# Editing a nanobody against S-adenosylmethionine decarboxylase

Target, the S-adenosylmethionine decarboxylase proenzyme from Pseudonocardia: MHVLADVTDVADPACFDPAFLVDAFHDALREAGTTVRRTLVEEFTPHGTSVMVVLAESHASLHTWPERRTMLIDAFTCGPVSPLPVVEKFAAKLGDCRVEVTRVDRGSGGPEH

Starting nanobody, numbered sequentially rather than by an antibody scheme: QVQLVETGGGLVQPGGSLRLSCTASGFAVSDAGMYWVRQAPGKGLEWLSGISVEEDYASYARSVKGRFTISRDNAKNTLYLQMNSLQPDDTAVYFCVKRDPSGRSPGRSDYWGQGTQVTVSS

In silico complex, binder last:
């Protein structure tokens, strides 16, 4: 399952601190039952942070757009572990915000492919 | 019990340097996200710098990037803020903060030190 999340109207600017984001995203990933293997963190000019995580189950990423009070999440897992709790667990650390979630099934599960 | 004690504040001339220390007890500084904030006279709290547990990732507010450096010494259980090129606008009370990922602690879920005064003046 692949989950895409648009987190908008993030009220607290402290949520965009990259060190906070690294720990908050990892905590959400572990609480959802995923296994973190490797992490890459990149800060962009003039703003924005990407946290890219290789999981034993596949991957997850977080991208921020502080000037728009926006964060974009994608999480993909191949096994029985659902990526859906990652979004819920992470968003709970942000306080006031809006969250829109899209679920995408991946692989050859559908007969139309 | 979690305690944080800041030291190293004082009076410094513009362009000078100070190193703040935050000695922790009740937890290992390597096991918690930690950050520095300051409050200038008559102003709100300003986040300055944080360091993560994962990857030891250090991040900085734009106003202090290149001048301030966050670090920690696990053997001394101490968090540091090295402050260079200090200016009068850096005058504030500086606080060390431990992030509480559980949200079960008193206050606003994070643990705060008492603060240390930094004054930049000629």
């Amino acid at each position: 399952m692949h989950v895409l999340a648009d987190v908008t109207d993030v009220a607290d600017p402290a949520c965009f601190d990259p060190a906070f984001l690294v720990d908050a995203f990892h905590d959400a990933l572990r609480e959802a039952g995923t296994t973190v293997r490797r992490t890459l963190v990149e800060e962009f000019t003039p703003h924005g942070t990407s946290v890219m995580v290789v999981l034993a189950e596949s991957h997850a990423s977080l991208h921020t757009w502080p000037e728009r009070r926006t964060m974009l999440i994608d999480a993909f897992t191949c096994g029985p572990v659902s990526p859906l709790p990652v979004v819920e667990k992470f968003a709970a650390k942000l306080g006031d915000c809006r969250v829109e979630v899209t679920r995408v099934d991946r692989g050859s599960g559908g007969p139309e492919h | 019990q979690v305690q944080l004690v800041e030291t190293g504040g004082g009076l410094v001339q513009p362009g000078g340097s100070l190193r703040l220390s935050c000695t922790a007890s009740g937890f290992a500084v390597s096991d918690a996200g930690m950050y520095w904030v300051r409050q200038a006279p008559g102003k709100g709290l300003e986040w300055l710098s944080g360091i993560s547990v994962e990857e030891d990732y250090a991040s900085y507010a734009r106003s202090v990037k290149g001048r301030f450096t966050i670090s920690r010494d696990n053997a001394k259980n101490t968090l540091y803020l090295q402050m260079n090129s200090l200016q009068p606008d850096d005058t504030a009370v500086y606080f060390c903060v431990k992030r509480d990922p559980s949200g079960r602690s008193p206050g606003r879920s994070d643990y705060w030190g008492q603060g240390t005064q930094v004054t930049v003046s000629s």

The site centres on a target helix bearing nonpolar Pro18, Ala19, Phe20 and Val22, with acidic Asp17, Asp23 and Glu43 alongside. The nanobody initially meets it mainly through its CDR2 loop, joined by framework Trp47 and by Arg99 of CDR3.

All structures and outcomes here are computed, not measured. Each design is compared with the working design, the best so far.

## p.Ser52Tyr + p.Tyr57Leu + p.Arg99Tyr

Problem: What is the expected binding outcome of these edits?

Solution: Probably greatly diminished binding. Originally, Ser52 rests against target Ala19 and Val22, Tyr57 hydrogen-bonds to target Glu43, and Arg99 pairs with target Asp17. The edits add bulk at 52 and remove the hydroxyl at 57 and charge at 99, but no reliable complex emerges to show which matters.

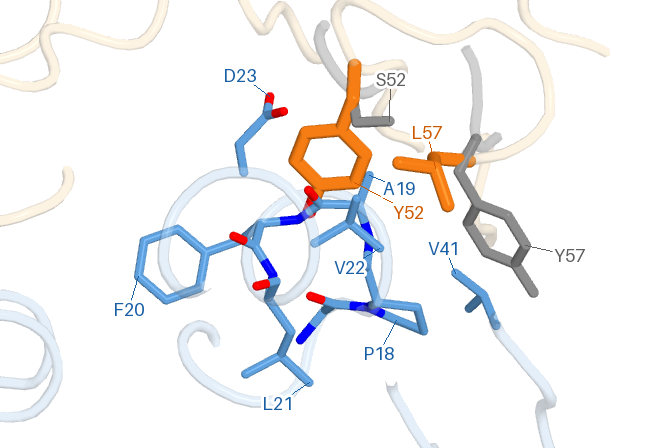
Edits p.Ser52Tyr + p.Tyr57Leu overlaid on the earlier pose, with old side chains gray, new ones orange and target residues, including Ala19 and Val22, blue. Here and below, any dashes link polar atoms that lie close in one sampled model; the text follows the consensus of the predictions, so the two can differ.

## p.Gly50Arg + p.Ile51Leu + p.Tyr57Trp

Problem: Is this variant a stronger binder?

Solution: No, it is predicted to be much weaker. Gly50 and Ile51 only graze target Ala19, whereas Tyr57 covers target Pro18, Val22, Val41 and Glu43. Larger residues at 50 and 57 may crowd the interface, though the variant's placement is uncertain.

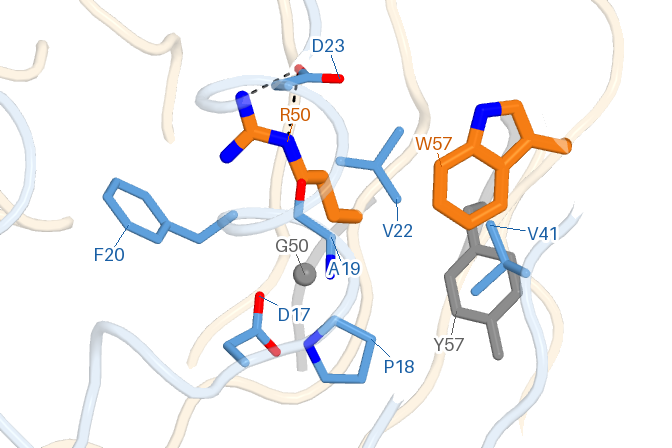
Edits p.Gly50Arg + p.Tyr57Trp near target Asp17, Ala19 and Val41.

## p.Ser52Val

Problem: Should I prioritize p.Ser52Val when choosing which binders to make?

Solution: No, predicted binding falls sharply. Replacing serine alone leaves no dependable pose. Valine might seem suited to nonpolar target Ala19 and Val22, but its branched side chain probably needs more room than the helix allows. The missing hydroxyl may also matter.

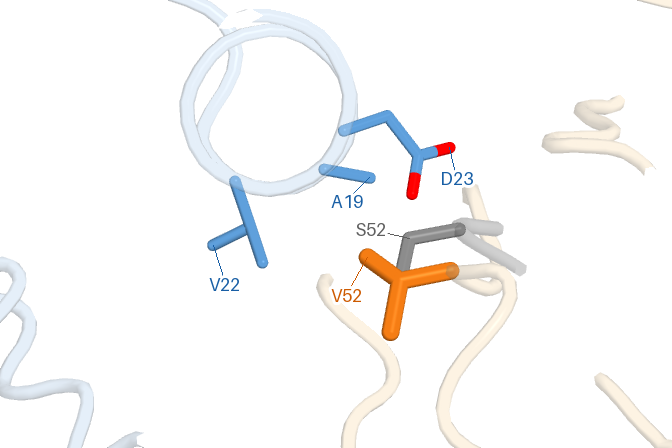
Edit p.Ser52Val beside target Ala19, Val22 and Asp23.

## p.Glu55Leu + p.Ser59Gly

Problem: What binding outcome is expected from this pair?

Solution: Probably improved binding, and both edits enter the working design. Leu55 lies against target Thr39 as glutamate did, while Gly59 gives up hydrogen bonds to target Asp17 and Ala19. Glu54 gains contact with target Val22. Shedding negative charge near an acidic site may help, but neither edit is tested alone.

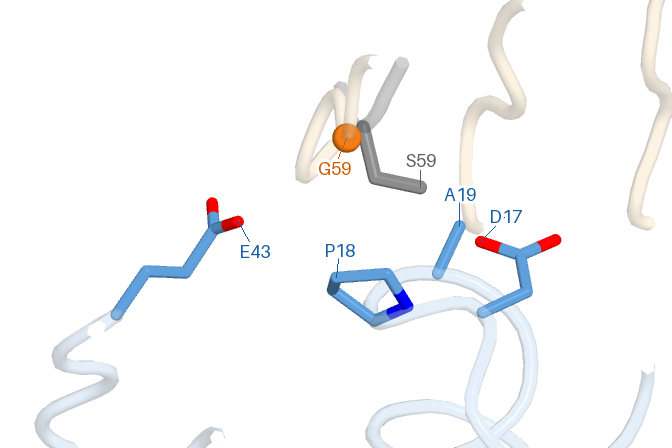
Edit p.Ser59Gly near target Asp17, Pro18 and Ala19.

## p.Gly107Thr

Problem: Is the p.Gly107Thr variant a stronger binder?

Solution: Yes, it is predicted to be stronger, and the edit is kept. Gly107 has no lasting contact, whereas threonine sits against target Asp12 and hydrogen-bonds to it through both backbone and side chain. This plausibly anchors CDR3. Binder Tyr35 also meets target Phe20, and binder Trp47 reaches target Ala14.

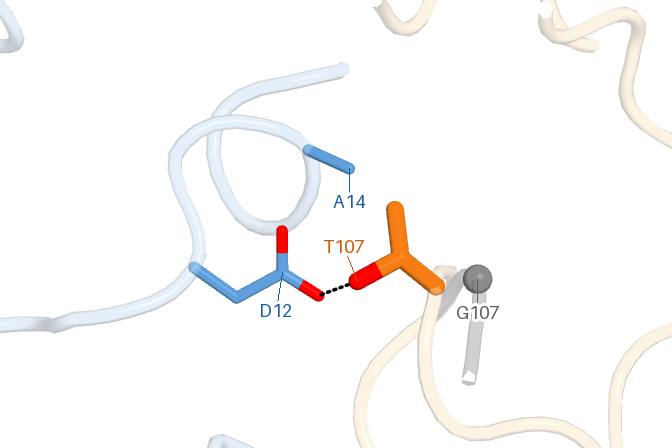
Edit p.Gly107Thr with target Asp12 and Ala14.

## p.Ser52Trp + p.Gly59Leu

Problem: Should I prioritize this pair?

Solution: No, computed binding drops steeply. Trp52 retains serine's partners and adds a hydrogen bond to target Asp23, while Leu59 presses on target Pro18 and Val41. However, the nanobody shifts, losing the contacts of its Tyr35 with target Phe20 and its Trp47 with target Ala14 and Asp17. The added bulk seems to cost more than it brings.

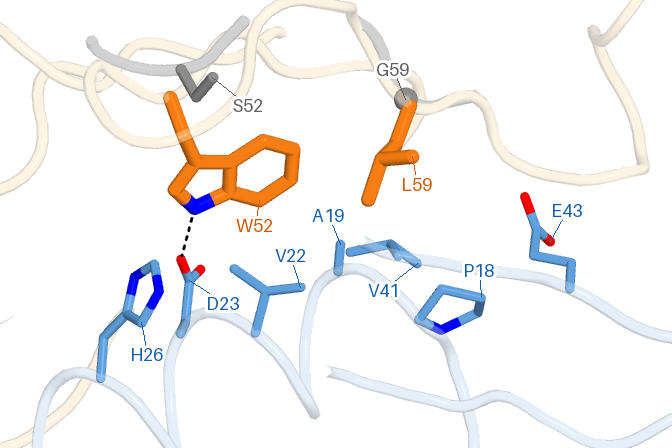
Edits p.Ser52Trp + p.Gly59Leu near target Pro18, Asp23 and Val41, with the old binder overlaid on the new pose.

## p.Gly50His + p.Arg99Trp + p.Pro106Leu

Problem: What is the expected outcome of this combination?

Solution: Probably much weaker binding. In the working design, Gly50 skims the target, Arg99 now forms a salt bridge with target Asp27, and Pro106 nestles against target Ala14, Cys15 and Phe20. Losing the charge or the rigid proline ring could hurt, as could bulk at 50, but the variant cannot be placed reliably.

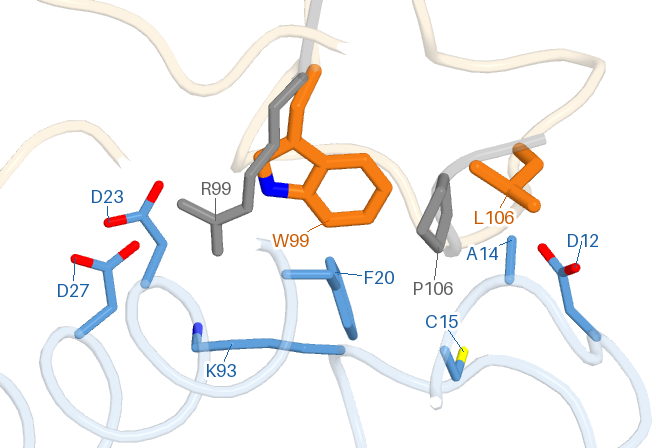
Edits p.Arg99Trp + p.Pro106Leu overlaid on the earlier pose, near target Ala14, Phe20 and Asp27.

## p.Val53Ala + p.Arg104Pro

Problem: Does this pair make a stronger binder?

Solution: No, it is predicted to bind about as well, and is not kept. Binder position 53 holds target Asp23 through its backbone, which alanine preserves. Pro104 replaces a loosely engaged arginine and gains a backbone hydrogen bond with target Gly95, perhaps offset by binder Ser105 releasing target Asp12.

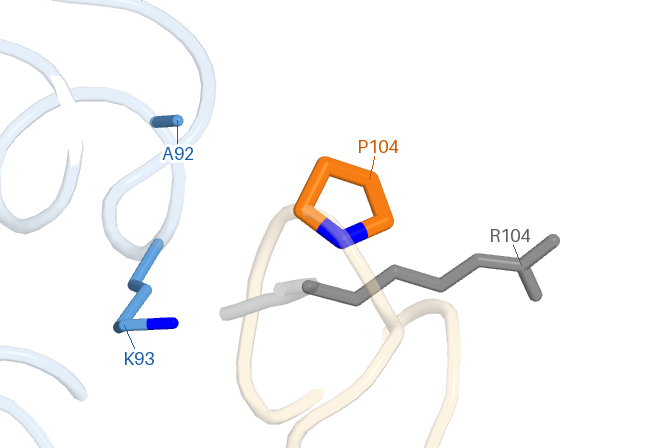
Edit p.Arg104Pro near target Ala92 and Lys93.

## p.Arg99Lys + p.Gly103Tyr + p.Thr107Leu

Problem: Does this design deserve priority?

Solution: No, modelled binding falls a long way. Unlike glycine, Tyr103 reaches target Phe20 and Ala24 and hydrogen-bonds to target Asp27. Yet Lys99 loses the salt bridge to that aspartate, and Leu107 loses all hold on target Asp12. The new packing apparently cannot replace these polar links.

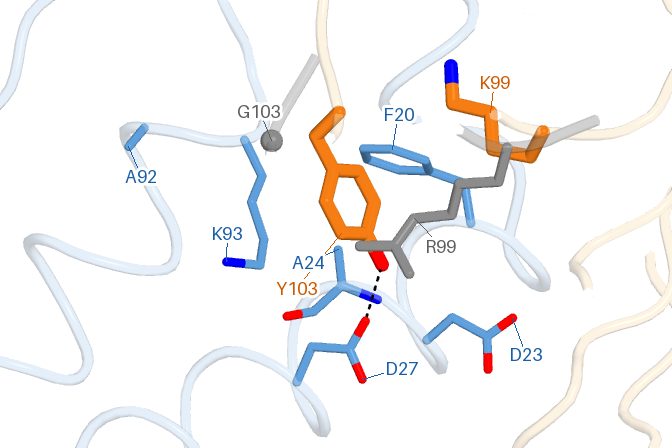
Edits p.Arg99Lys + p.Gly103Tyr near target Phe20, Asp27 and Lys93.

## p.Gly50Tyr + p.Ser52Lys + p.Arg104Trp

Problem: How are these edits expected to affect binding?

Solution: They probably weaken it greatly. Gly50 and Arg104 make only glancing contacts beforehand, while Ser52 sits against the target helix. Crowding near target Ala19 is plausible, but there is no trustworthy pose to confirm it.

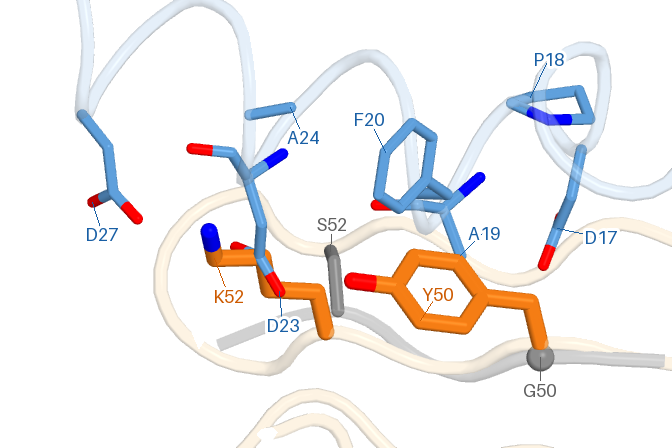
Edits p.Gly50Tyr + p.Ser52Lys overlaid on the earlier pose, near target Asp17, Ala19 and Asp23.

## p.Ala58Leu

Problem: Is the p.Ala58Leu variant a stronger binder?

Solution: No, predicted binding is about the same, so alanine stays. Either residue merely brushes target Glu43, suggesting that the extra nonpolar surface finds little to cover.

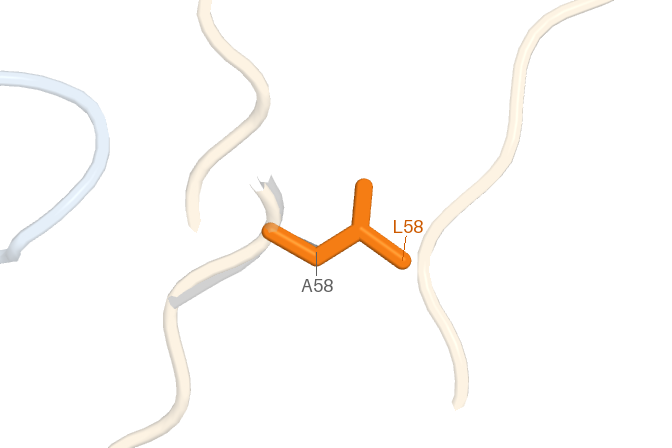
Edit p.Ala58Leu, with no target residue close enough to draw.

## p.Ala58Ile + p.Gly59Ser + p.Arg104Gly

Problem: Should I prioritize this combination?

Solution: Yes, predicted binding rises, and all three edits are carried forward. Restored Ser59 hydrogen-bonds to target Asp17, which loses its bond to binder Trp47, and also contacts target Pro18. Ile58 and Gly104 remain peripheral. Binder Arg99 no longer lies close to target Lys93, so reduced repulsion may contribute, but no single edit can take the credit.

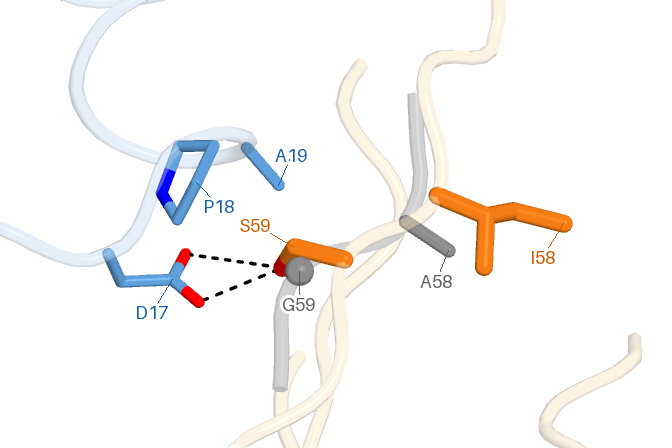
Edits p.Ala58Ile + p.Gly59Ser near target Asp17, Pro18 and Ala19.

## p.Tyr35Asp + p.Arg99Lys

Problem: What is the expected binding outcome of this pair?

Solution: Probably severely diminished binding. Binder Tyr35 and Arg99 both lean on target Phe20 in the working design. Aspartate trades an aromatic ring for negative charge near an acidic surface, and lysine lacks arginine's flat, hydrogen-bonding tip. Without a convincing pose, either explanation remains tentative.

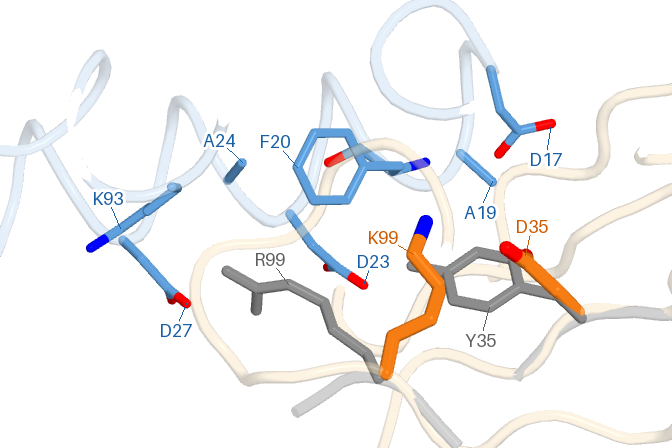
Edits p.Tyr35Asp + p.Arg99Lys overlaid on the earlier pose, near target Asp17, Phe20 and Asp27.

## p.Ile51Val + p.Ser52Thr + p.Ser59Lys

Problem: Is this variant a stronger binder?

Solution: No, it is modelled as far weaker. Val51 loses only a faint contact, Thr52 adds contact with target Asp23, and Lys59 replaces a hydrogen bond to target Asp17 with a salt bridge. These contacts do not explain the drop, though threonine is branched like the valine tried at 52.

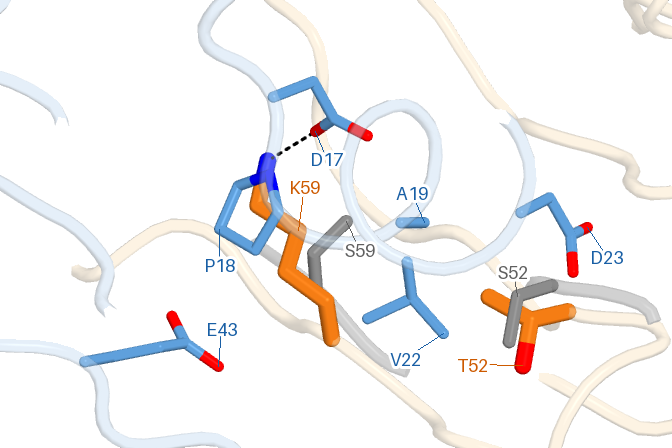
Edits p.Ser52Thr + p.Ser59Lys near target Asp17, Ala19 and Asp23.

## p.Tyr57Val + p.Ser105Thr + p.Pro106Gln

Problem: Should this design be a priority to make?

Solution: No, expected binding falls heavily. Val57 loses tyrosine's reach to target Val41 and Glu43. Gln106 disengages, and although Thr105 takes over proline's contacts with target Ala14, Cys15 and Phe20, binder Thr107 loses its hydrogen bonds to target Asp12. Both loops appear to suffer.

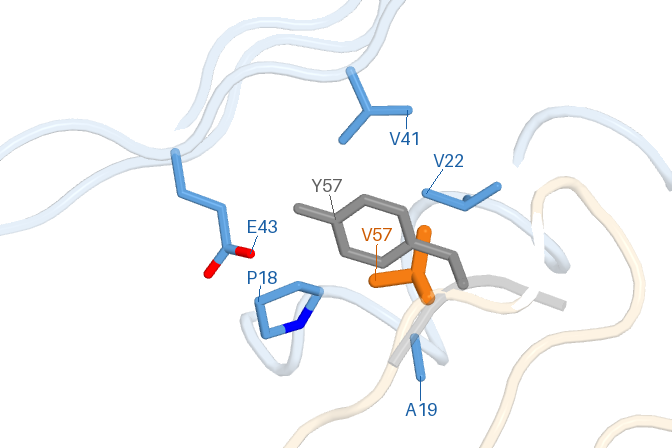
Edit p.Tyr57Val near target Pro18, Val22, Val41 and Glu43.

## p.Tyr35Asn + p.Glu54Gln + p.Ser105Trp

Problem: What binding outcome is expected from these edits?

Solution: Probably diminished binding. Asn35 exchanges contact with target Phe20 for a hydrogen bond to target Asp17. Neutral Gln54 forfeits the salt bridge to target Arg30, and Trp105 loses serine's bond to target Asp12. Binder Arg99 also parts from target Asp27, so several losses may add up.

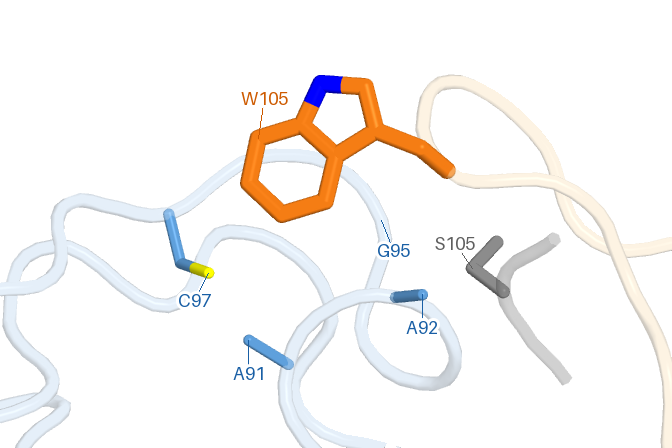
Edit p.Ser105Trp near target Ala92, Gly95 and Cys97, with the old binder overlaid on the new pose.

## The overall best design

The best design carries p.Glu55Leu + p.Ala58Ile + p.Arg104Gly + p.Gly107Thr. It has a confidently modelled interface and is predicted to bind far better than the start.

Final sequence: QVQLVETGGGLVQPGGSLRLSCTASGFAVSDAGMYWVRQAPGKGLEWLSGISVELDYISYARSVKGRFTISRDNAKNTLYLQMNSLQPDDTAVYFCVKRDPSGGSPTRSDYWGQGTQVTVSS

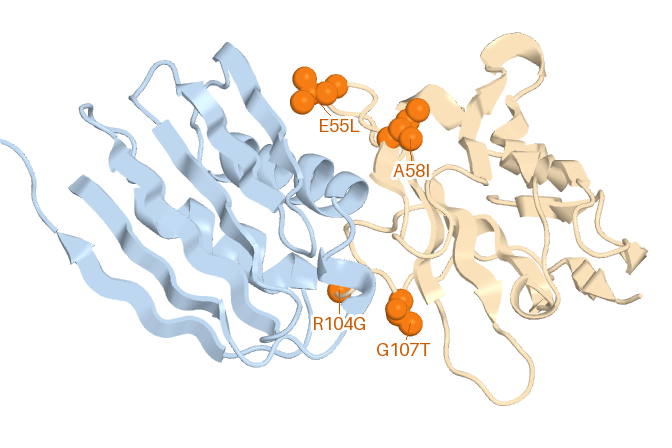
The final complex, with the target pale blue, the binder pale orange and side chains differing from the start as orange spheres.

## What this target wants

In the binder's CDR2, the predictions favor small Ser52 against target Ala19 and Val22, and aromatic Tyr57 spanning the nonpolar patch out to target Glu43. Acidic Glu54 pairs with target Arg30, uncharged Leu55 meets target Thr39, and Ser59 bonds to target Asp17. Binder positions 53 and 58 appear more tolerant.

They also favor surrounding target Phe20 with the rings of binder Tyr35 and Pro106 and with binder Arg99, whose charge complements target Asp27. Small hydroxyl-bearing residues at binder positions 105 and 107 suit target Asp12.

The predictions argue against bulk at binder positions 50 and 52, and against trading established polar links for extra packing. Evidence is clearest for Ser52 and Thr107, where single edits isolate the effect; the other preferences are inferred from combined edits.